The starting design is a 93-residue minibinder directed at 2-hydroxy-6-oxo-6-phenylhexa-2,4-dienoate hydrolase from Pseudoalteromonas. All structures and outcomes described here come from computational prediction, and none has been measured experimentally.

Target sequence: MKWLILGALLFLQGCSSNYFLYSPNDKIVFSKDDFSHPVKDSFIRSRSGNTLHLQHHLSDNPQGLVIHFHGNRGNLSQTVEKVVWLVDEGYDVMLVDYSGYGLSNGKPTRENLALDAQTVFEISHGLAHQHKVIVATSMGGAIALDGLAKSKLERYFDLLVIDSSFDSYQNLARDVVANVPIAKWFSSRIPALVSDERSPASNIKQIVNIDTIIAHCNDDRLIPITRGKALYQVAGDNSQFWQFNGCRHARTFTDEFPNNQQRLLAHIRKNRGASLVASNTLTSP

Starting binder sequence: MKTSKVKKGNTEFVLTRVDDENMSRITLAAYKDGKFDRIIFEFFILAYPDDGPSVPNDEYIDKDVKEVLKKIFKYLKKDPLTDEEIEKLMKVL

The two are predicted to dock like this:
């Protein structure tokens, strides 16, 4: 028993937190030909030095752009269902696979993923869409906030939606440890080994001028709603908190929950109207 | 502008490379029976003048493009290119 416990502690101290945070794969769920609208695949060399897969779903007459940042598991061919319904509502949709995900090369680290997100915001800023909406899901919230803060491009985006996310890597680790019987014995020590570097709470303090929705399903069994509420508590006056019931982790705005989609779509449309009025008063040559 | 082609059945794949001062753009297009069908992918290599990575040399570009050529057709649920077909396309790089 003493040697097994010591071995587990030494193993945890010697392992990168990346093994516990990221679960990428290259399994293809949806392909380009599964959609009736045009789909474009592109590859770009990121600021991380890695080659990223981007996928663009095109609306016939786009009213704007939705940029999706997915969570820690899978790849863009698996997460596309969370946002692709917006194509029929008049939005181009951009998906990214981070370093080490799907067809992207390299390895997922907090630094690489922040640089990847920064690159995606730089590309998205260069696109001609008059309305730009960021939708970030689960760990994608941490990644998007980190990259947006690093990019200094906040003012060029109109709406930030953070769904099923968290405030701190350490606080999330505390919640996980508190629910595991043997890990409760180490409860104060194991979470302290998890770096809080690049956590959403520190980054969201810099994101004070974009309309922000922090959404969370009350029944989220993976990331408790208290993590979303804690993120909201440190967010600026530009933020709202949206609680939903009867939904699951990271599925708040999927086709399973059409009322939730309608609430989001109504806000997207209201935000577009306000953004176009502001643009017309400020951007005359 | 540099171009390489390979024919596979009634489909011709055309790999095109365009370089300018700040960007390399590599495009794979498909033509069916002589008519444009679609862009399979575009590959962008940007210069980052600040603290980002420098433009890679051609050896790194060739490696990354070859990896995409090997994998993209599985992603499209299409028959993959053979190694010979890939090497023929890579002559543009």
């Amino acid at each position: 028993m003493k040697w097994l416990i010591l071995g587990a502690l030494l193993f945890l101290q010697g392992c990168s937190s990346n093994y516990f945070l990221y679960s990428p794969n290259d399994k293809i769920v949806f392909s380009k030909d599964d959609f009736s609208h045009p789909v474009k695949d592109s590859f770009i060399r990121s600021r991380s030095g890695n080659t990223l897969h981007l996928q663009h779903h095109l609306s016939d007459n786009p009213q704007g752009l939705v940029i999706h940042f997915h969570g820690n598991r899978g790849n863009l061919s698996q997460t596309v269902e969370k946002v692709v319904w917006l194509v029929d509502e008049g939005y181009d949709v951009m998906l990214v696979d981070y370093s080490g995900y799907g067809l992207s090369n390299g390895k997922p680290t907090r630094e690489n993923l922040a640089l990847d997100a920064q690159t995606v915001f730089e590309i998205s800023h260069g696109l001609a869409h008059q309305h730009k909406v960021i939708v970030a899901t689960s760990m994608g919230g941490a990644i998007a906030l980190d990259g947006l803060a690093k990019s200094k491009l906040e003012r060029y985006f109109d709406l930030l939606v953070i769904d099923s996310s968290f405030d701190s890597y350490q606080n999330l680790a505390r919640d996980v440890v508190a629910n595991v019987p043997i890990a409760k014995w180490f409860s104060s020590r194991i979470p302290a080994l998890v770096s809080d570097e690049r956590s959403p709470a520190s980054n969201i303090k810099q994101i004070v001028n974009i309309d922000t929705i922090i959404a969370h399903c009350n029944d989220d069994r993976l990331i408790p709603i208290t993590r979303g509420k804690a993120l909201y508590q440190v967010a600026g006056d530009n933020s709202q908190f949206w609680q939903f019931n009867g939904c699951r982790h990271a599925r708040t705005f999927t086709d399973e929950f059409p009322n939730n989609q309608q609430r989001l779509l109504a806000h997207i449309r209201k935000n577009r109207g306000a953004s176009l009025v502001a643009s017309n008063t400020l951007t005359s040559p | 502008m540099k171009t390489s082609k390979v024919k596979k059945g009634n489909t011709e794949f055309v790999l095109t490379r365009v370089d300018d001062e700040n960007m390399s753009r590599i495009t794979l297009a498909a033509y069916k029976d002589g008519k444009f069908d679609r862009i399979i992918f575009e590959f962008f290599i940007l210069a980052y003048p600040d603290d980002g990575p420098s433009v890679p040399n051609d050896e790194y570009i060739d490696k990354d493009v070859k990896e995409v050529l090997k994998k993209i057709f599985k992603y499209l649920k299409k028959d993959p290119l053979t190694d010979e077909e890939i090497e023929k396309l890579m002559k543009v790089l």

The binder lays its fourth strand alongside a target strand, with binder E42 and F44 forming backbone hydrogen bonds to target D41, F43 and R45. Binder F41 and F43 on that strand, together with V68 and I72 on the first helix, surround target F43. The loop after the strand meets target R45, S46 and R47 through binder Y48, D50, P53 and P56. Toward the end of the helix, binder Y75 rests against target I28, H53 and L103, and binder L76 touches target K32.

Each trial edits the running best and is compared with it. Edits always refer to binder positions, and because they come in pairs, their individual effects are inferred.

## Trial 1: F43M and V68T

Combining F43M in the strand with V68T in the helix gives a large predicted loss. Binder M43 still touches target F43 and T51, and T68 still touches target F43, although binder L46 loses target I44. The contacts change too little to explain so large a drop. Possibly a flexible methionine and a polar threonine cover the target's aromatic ring less well than phenylalanine and valine do.

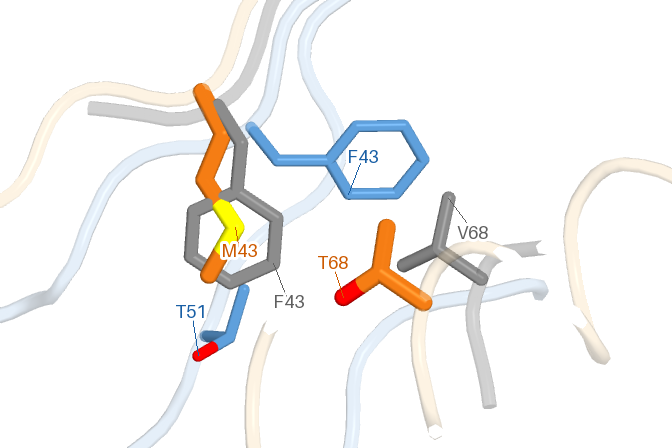
F43M and V68T beside target F43 and T51, with old side chains in gray, new ones in orange and target residues in blue. Dashes in these pictures mark polar contacts in a single prediction; the text goes by what most predictions agree on, which may be fewer bonds.

## Trial 2: F43Q and D51S

With F43Q and the loop edit D51S, the binder is predicted to bind much more weakly. It can no longer be placed reliably on the target. Binder D51 only grazes target R47, whereas binder F43 lies against target F43 and T51, so exchanging that ring for a polar amide is the likelier cause.

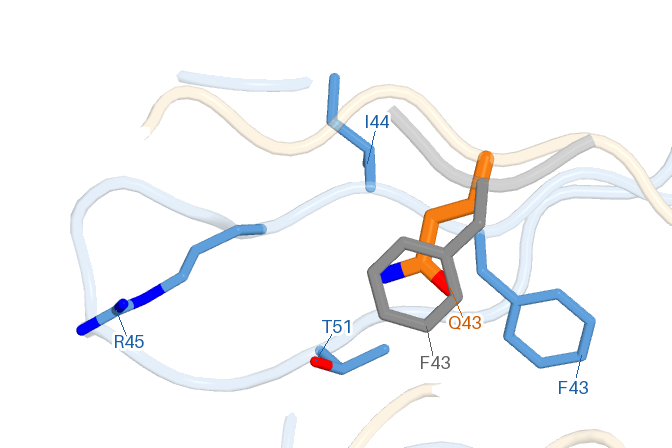
F43Q near target F43, I44, R45 and T51, with the variant overlaid on the earlier design's pose.

## Trial 3: K8Q and L76H

K8Q in the first strand and L76H at the end of the helix are together predicted to be helpful. Binder position 8 has no lasting contact with the target in either form. Where binder L76 touches only target K32, H76 also reaches S31 and D41, and it hydrogen bonds to D41 and the K32 backbone. Histidine's ring can both donate and accept hydrogen bonds, which probably suits this polar patch better than leucine. Both edits enter the running best.

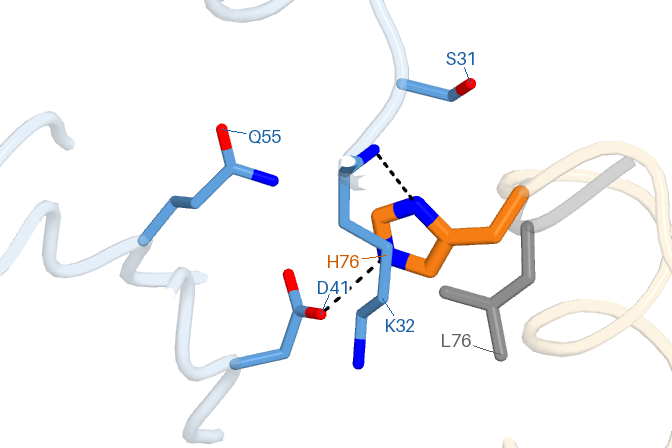
L76H among target S31, K32, D41 and Q55.

## Trial 4: E42D and F44W

The strand edits E42D and F44W greatly reduce predicted binding. Binder D42 loses the backbone hydrogen bonds that E42 makes with target D41 and F43. Binder W44 takes over those partners, giving up the bond to target R45 and the contacts with S42 and I44. Binder H76 also loses its hydrogen bonds. The strand appears to have slipped out of register, perhaps because tryptophan is too bulky for the original position.

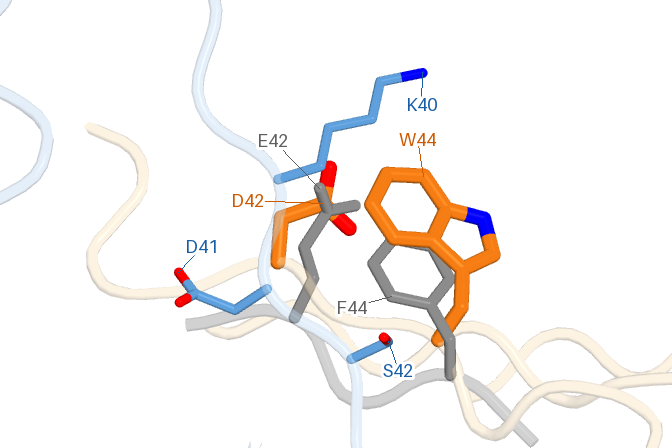
F44W and E42D near target K40, D41 and S42, with the old binder overlaid on the new pose.

## Trial 5: F41L and E42D

A variant carrying F41L and E42D underperforms in silico. Binder L41 keeps the contact with target F43 but loses D41. Binder D42 touches target S42 and stays paired with the backbone of target F43, though not that of D41. Binder D64 loses its hydrogen bonds to target T51 and N105, while K71 gains one to the target L103 backbone. Aspartate favors strands less than glutamate does, which could contribute to the weakened pairing in both E42D variants.

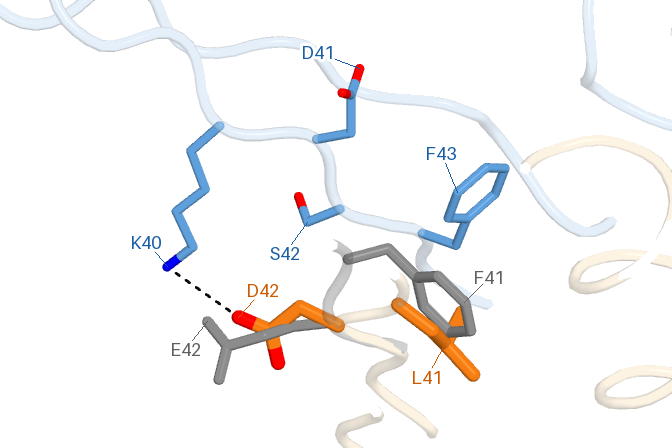
E42D and F41L alongside target K40, D41, S42 and F43.

## Trial 6: D51F and D64L

D51F in the loop and D64L in the helix are predicted to be very harmful. Binder F51 reaches target S46, R47 and T119, far more than D51 does. Binder L64, however, can only rest against target T51, where D64 hydrogen bonds to both T51 and N105. The binder moves on the target, F41 loses target F43, and E42 loses its backbone pairing. The added hydrophobic contact apparently does not make up for the disturbed strand and missing hydrogen bonds.

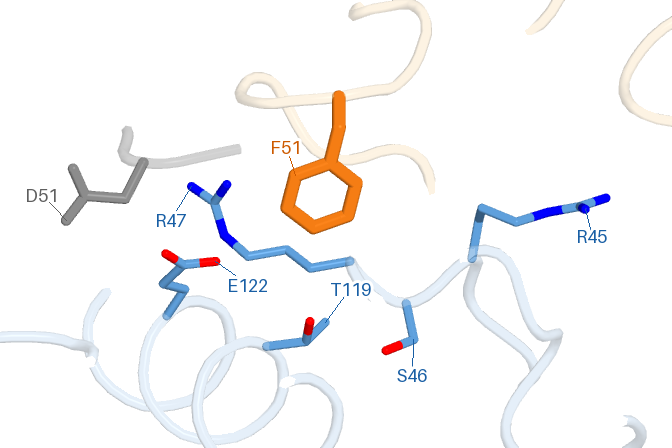
D51F near target R45, S46, R47, T119 and E122, with the old binder overlaid on the new pose.

## Trial 7: F44N and V68S

Predicted binding is reduced by F44N and V68S. Binder N44 preserves the backbone hydrogen bonds to target F43 and R45 but lacks the phenylalanine's contacts with S42 and I44. Binder S68 still touches target F43. A new salt bridge between binder E42 and target K40 accompanies the loss of one between binder K78 and target D33. The strand stays paired, so the cost plausibly comes from reduced nonpolar coverage.

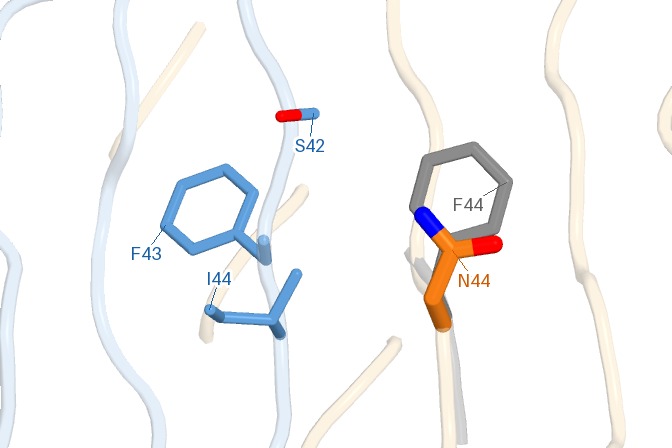
F44N facing target S42, F43 and I44.

## Trial 8: F41E and E42M

Introducing F41E and E42M into the strand brings a steep predicted loss. No dependable binding arrangement emerges. Binder F41 normally lies against target D41 and F43, so glutamate would put a negative charge beside both an acid and a nonpolar ring. That is a reasonable explanation, although removing the charge at binder position 42 may also matter.

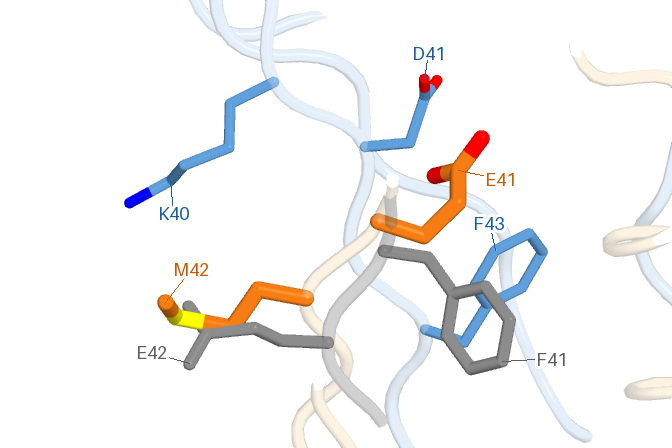
F41E and E42M near target K40, D41 and F43, with the variant overlaid on the earlier design's pose.

## Trial 9: L46I and H76K

The design with L46I and H76K is predicted to bind far more weakly. Binder I46 makes contact with target I44, whereas L46 in the running best only brushes I123. Binder K76 forms a salt bridge with target D41, but it sits near the positively charged target K32 and lacks histidine's contacts with S31 and the K32 backbone. The salt bridge from binder K78 to target D33 also disappears. A site flanked by both charges seems poorly suited to lysine.

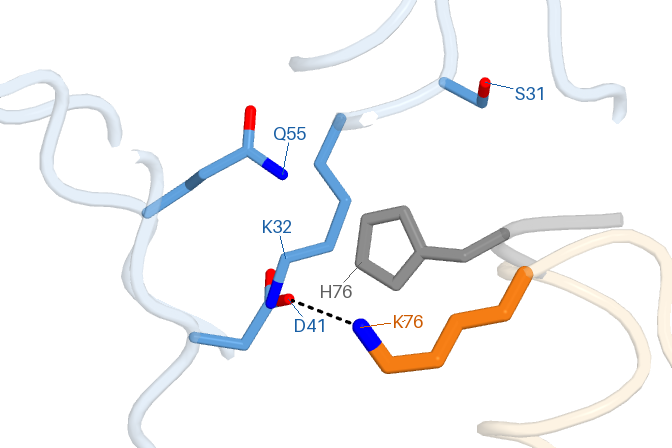
H76K among target S31, K32, D41 and Q55.

## Trial 10: V55D and I72N

Together, V55D in the loop and I72N in the helix are predicted to be highly harmful. The binder's position on the target becomes uncertain. Binder V55 has no consistent target partner, while I72 lies against target D41 and F43. The more direct explanation is that asparagine breaks up the hydrophobic group around target F43.

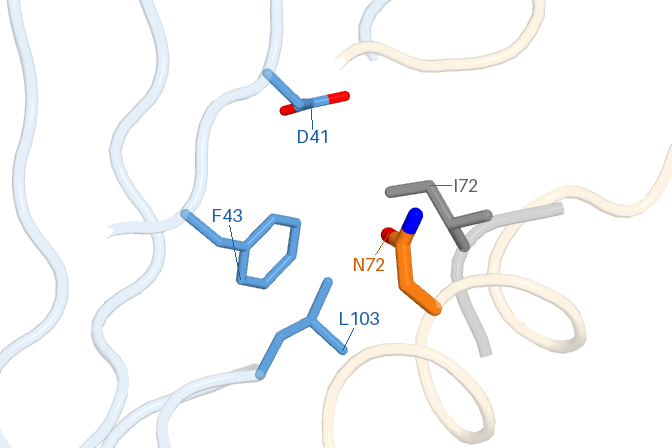
I72N near target D41, F43 and L103.

## Trial 11: F43Y and K78E

The pair F43Y and K78E yields a predicted gain. Binder Y43 keeps the phenylalanine's contacts with target F43 and T51, retaining the aromatic ring that methionine and glutamine lack. Just past the helix, the charge reversal swaps a salt bridge between binder K78 and target D33 for one between E78 and target K32. The contacts do not show which edit supplies the benefit. Both are carried forward.

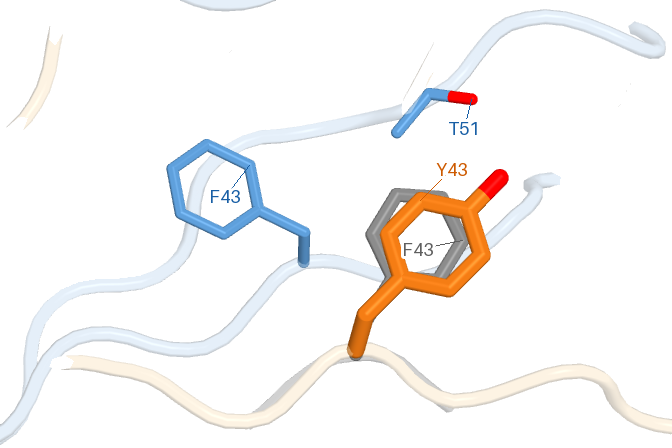
F43Y against target F43 and T51.

## Trial 12: V55E and V68F

With V55E and V68F, predicted binding is essentially unchanged. Binder position 55 makes only a glancing contact with target R45 either way. Binder F68 extends beyond target F43 to T51 and N105, and E42 gains a salt bridge with target K40, but binder D64 loses its hydrogen bond to N105. There appears to be room for a larger hydrophobic residue at position 68, with gains and losses perhaps cancelling. Neither edit is kept.

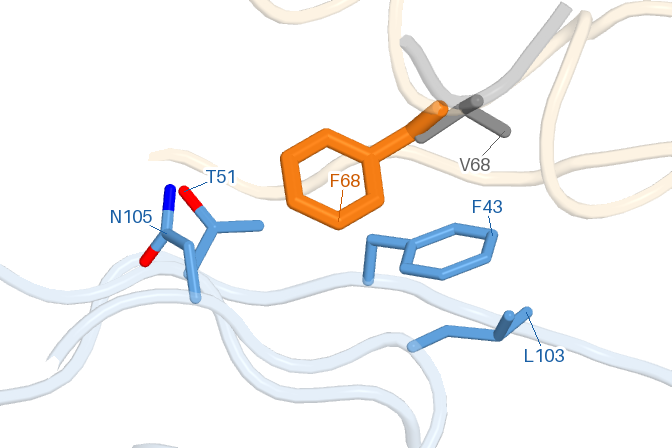
V68F beside target F43, T51, L103 and N105.

## Trial 13: F41R and V68L

A design bearing F41R and V68L underperforms by a wide margin in silico. The prediction fails to settle on a binding position. Both original residues touch target F43. Since position 68 accommodates phenylalanine in trial 12, the charged arginine is more suspect than the modest change to leucine. This would agree with the result for the F41E variant.

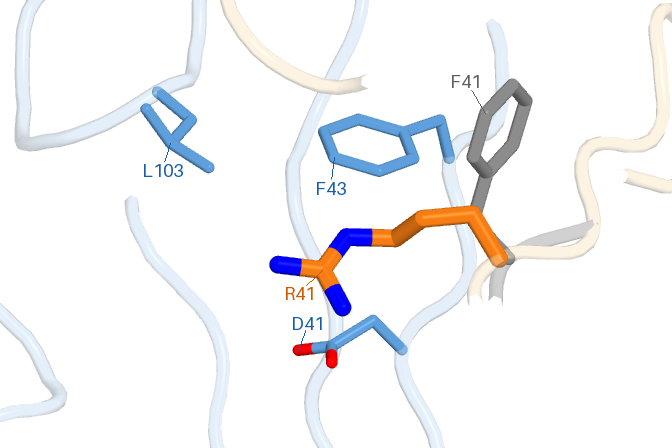
F41R near target D41, F43 and L103, with the variant overlaid on the earlier design's pose.

## Trial 14: V68I and Y75F

The helix edits V68I and Y75F improve predicted binding. Binder I68 keeps the contact with target F43 using a slightly larger side chain. Binder F75 retains the tyrosine's contacts with target I28, H53 and L103 and adds target L76 and S77, suggesting that the ring settles more closely without its hydroxyl. Elsewhere, binder Y43 gains a hydrogen bond to target T51, and binder K77 gains one to the target V29 backbone. Both edits join the running best.

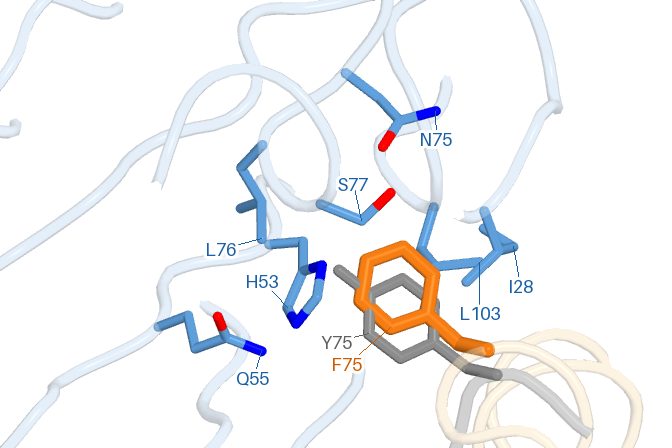
Y75F among target I28, H53, Q55, N75, L76, S77 and L103.

## Trial 15: Y48F and P53T

The loop edits Y48F and P53T are predicted to be harmful. Binder F48 still touches target S46 and R47 but has no hydroxyl to bond with the R45 backbone. Binder T53 loses the proline's contacts with target R45, R47 and G49, and binder S54 and P56 both release R45. The tyrosine's hydrogen bond and the proline's rigidity may each help hold this loop against the target.

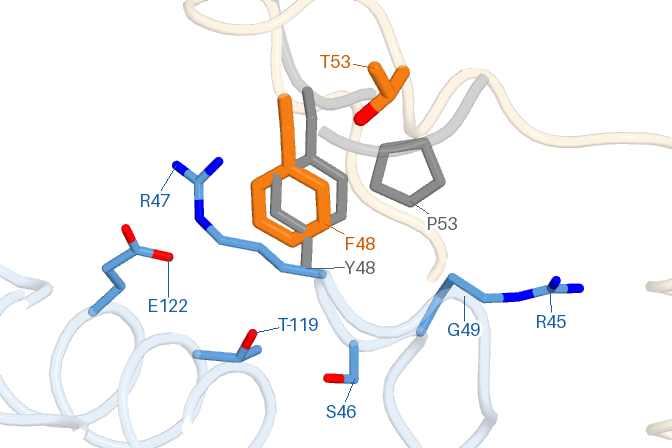
Y48F and P53T near target R45, S46, R47 and G49.

## Trial 16: L46M and E78A

L46M in the strand and E78A after the helix produce a predicted loss. Binder L46, which in the running best lies against target I44, gives way to a methionine that only skims R45 and I123. Binder A78 avoids the glutamate's unfavorable closeness to target D33 but forfeits its salt bridge with K32. The hydrogen bonds from binder Y43 to target T51 and from binder F44 to target R45 also vanish. Either edit could be responsible.

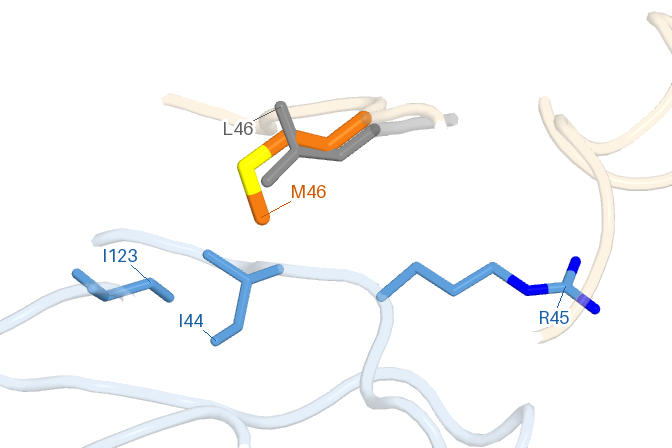
L46M near target I44, R45 and I123.

## The final design

The overall best is the design from trial 14, which carries K8Q, F43Y, V68I, Y75F, L76H and K78E. It is predicted to bind much more tightly than the starting design, and its interface is modelled with confidence.

Final binder sequence: MKTSKVKQGNTEFVLTRVDDENMSRITLAAYKDGKFDRIIFEYFILAYPDDGPSVPNDEYIDKDVKEILKKIFKFHKEDPLTDEEIEKLMKVL

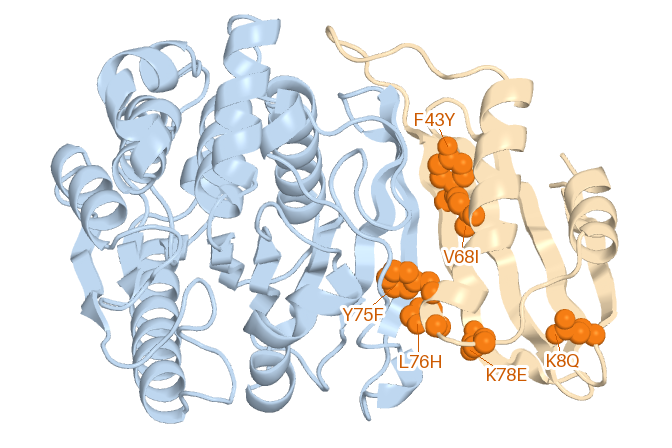
The whole final complex, with the target in pale blue, the binder in pale orange and side chains that differ from the start as orange spheres.

## What this target favors

The predictions favor a binder strand paired in register with target D41, F43 and R45, supported by binder E42, F44 and L46. They also favor a largely nonpolar enclosure around target F43, made of phenylalanine at binder position 41, an aromatic ring at 43, and hydrophobic residues such as isoleucine at 68 and 72. Phenylalanine at binder position 75 suits the patch formed by target I28, H53, L76 and L103.

Around this center, the favored designs make specific polar contacts. Binder H76 links target K32 and D41, E78 pairs with target K32, and D64 hydrogen bonds to target T51 and N105. In the loop, binder Y48 bonds to the target R45 backbone while P53 rests against R45, R47 and G49.

Bearing in mind that the edits come in pairs, the predictions argue against charges at binder position 41, polar replacements at 68 or 72, and loss of the ring at 43. They also disfavor aspartate at 42, tryptophan or asparagine at 44, lysine at 76, and removal of the hydrogen-bonding groups at 48 and 64. New contacts appear to be of little value when they come at the cost of the strand pairing.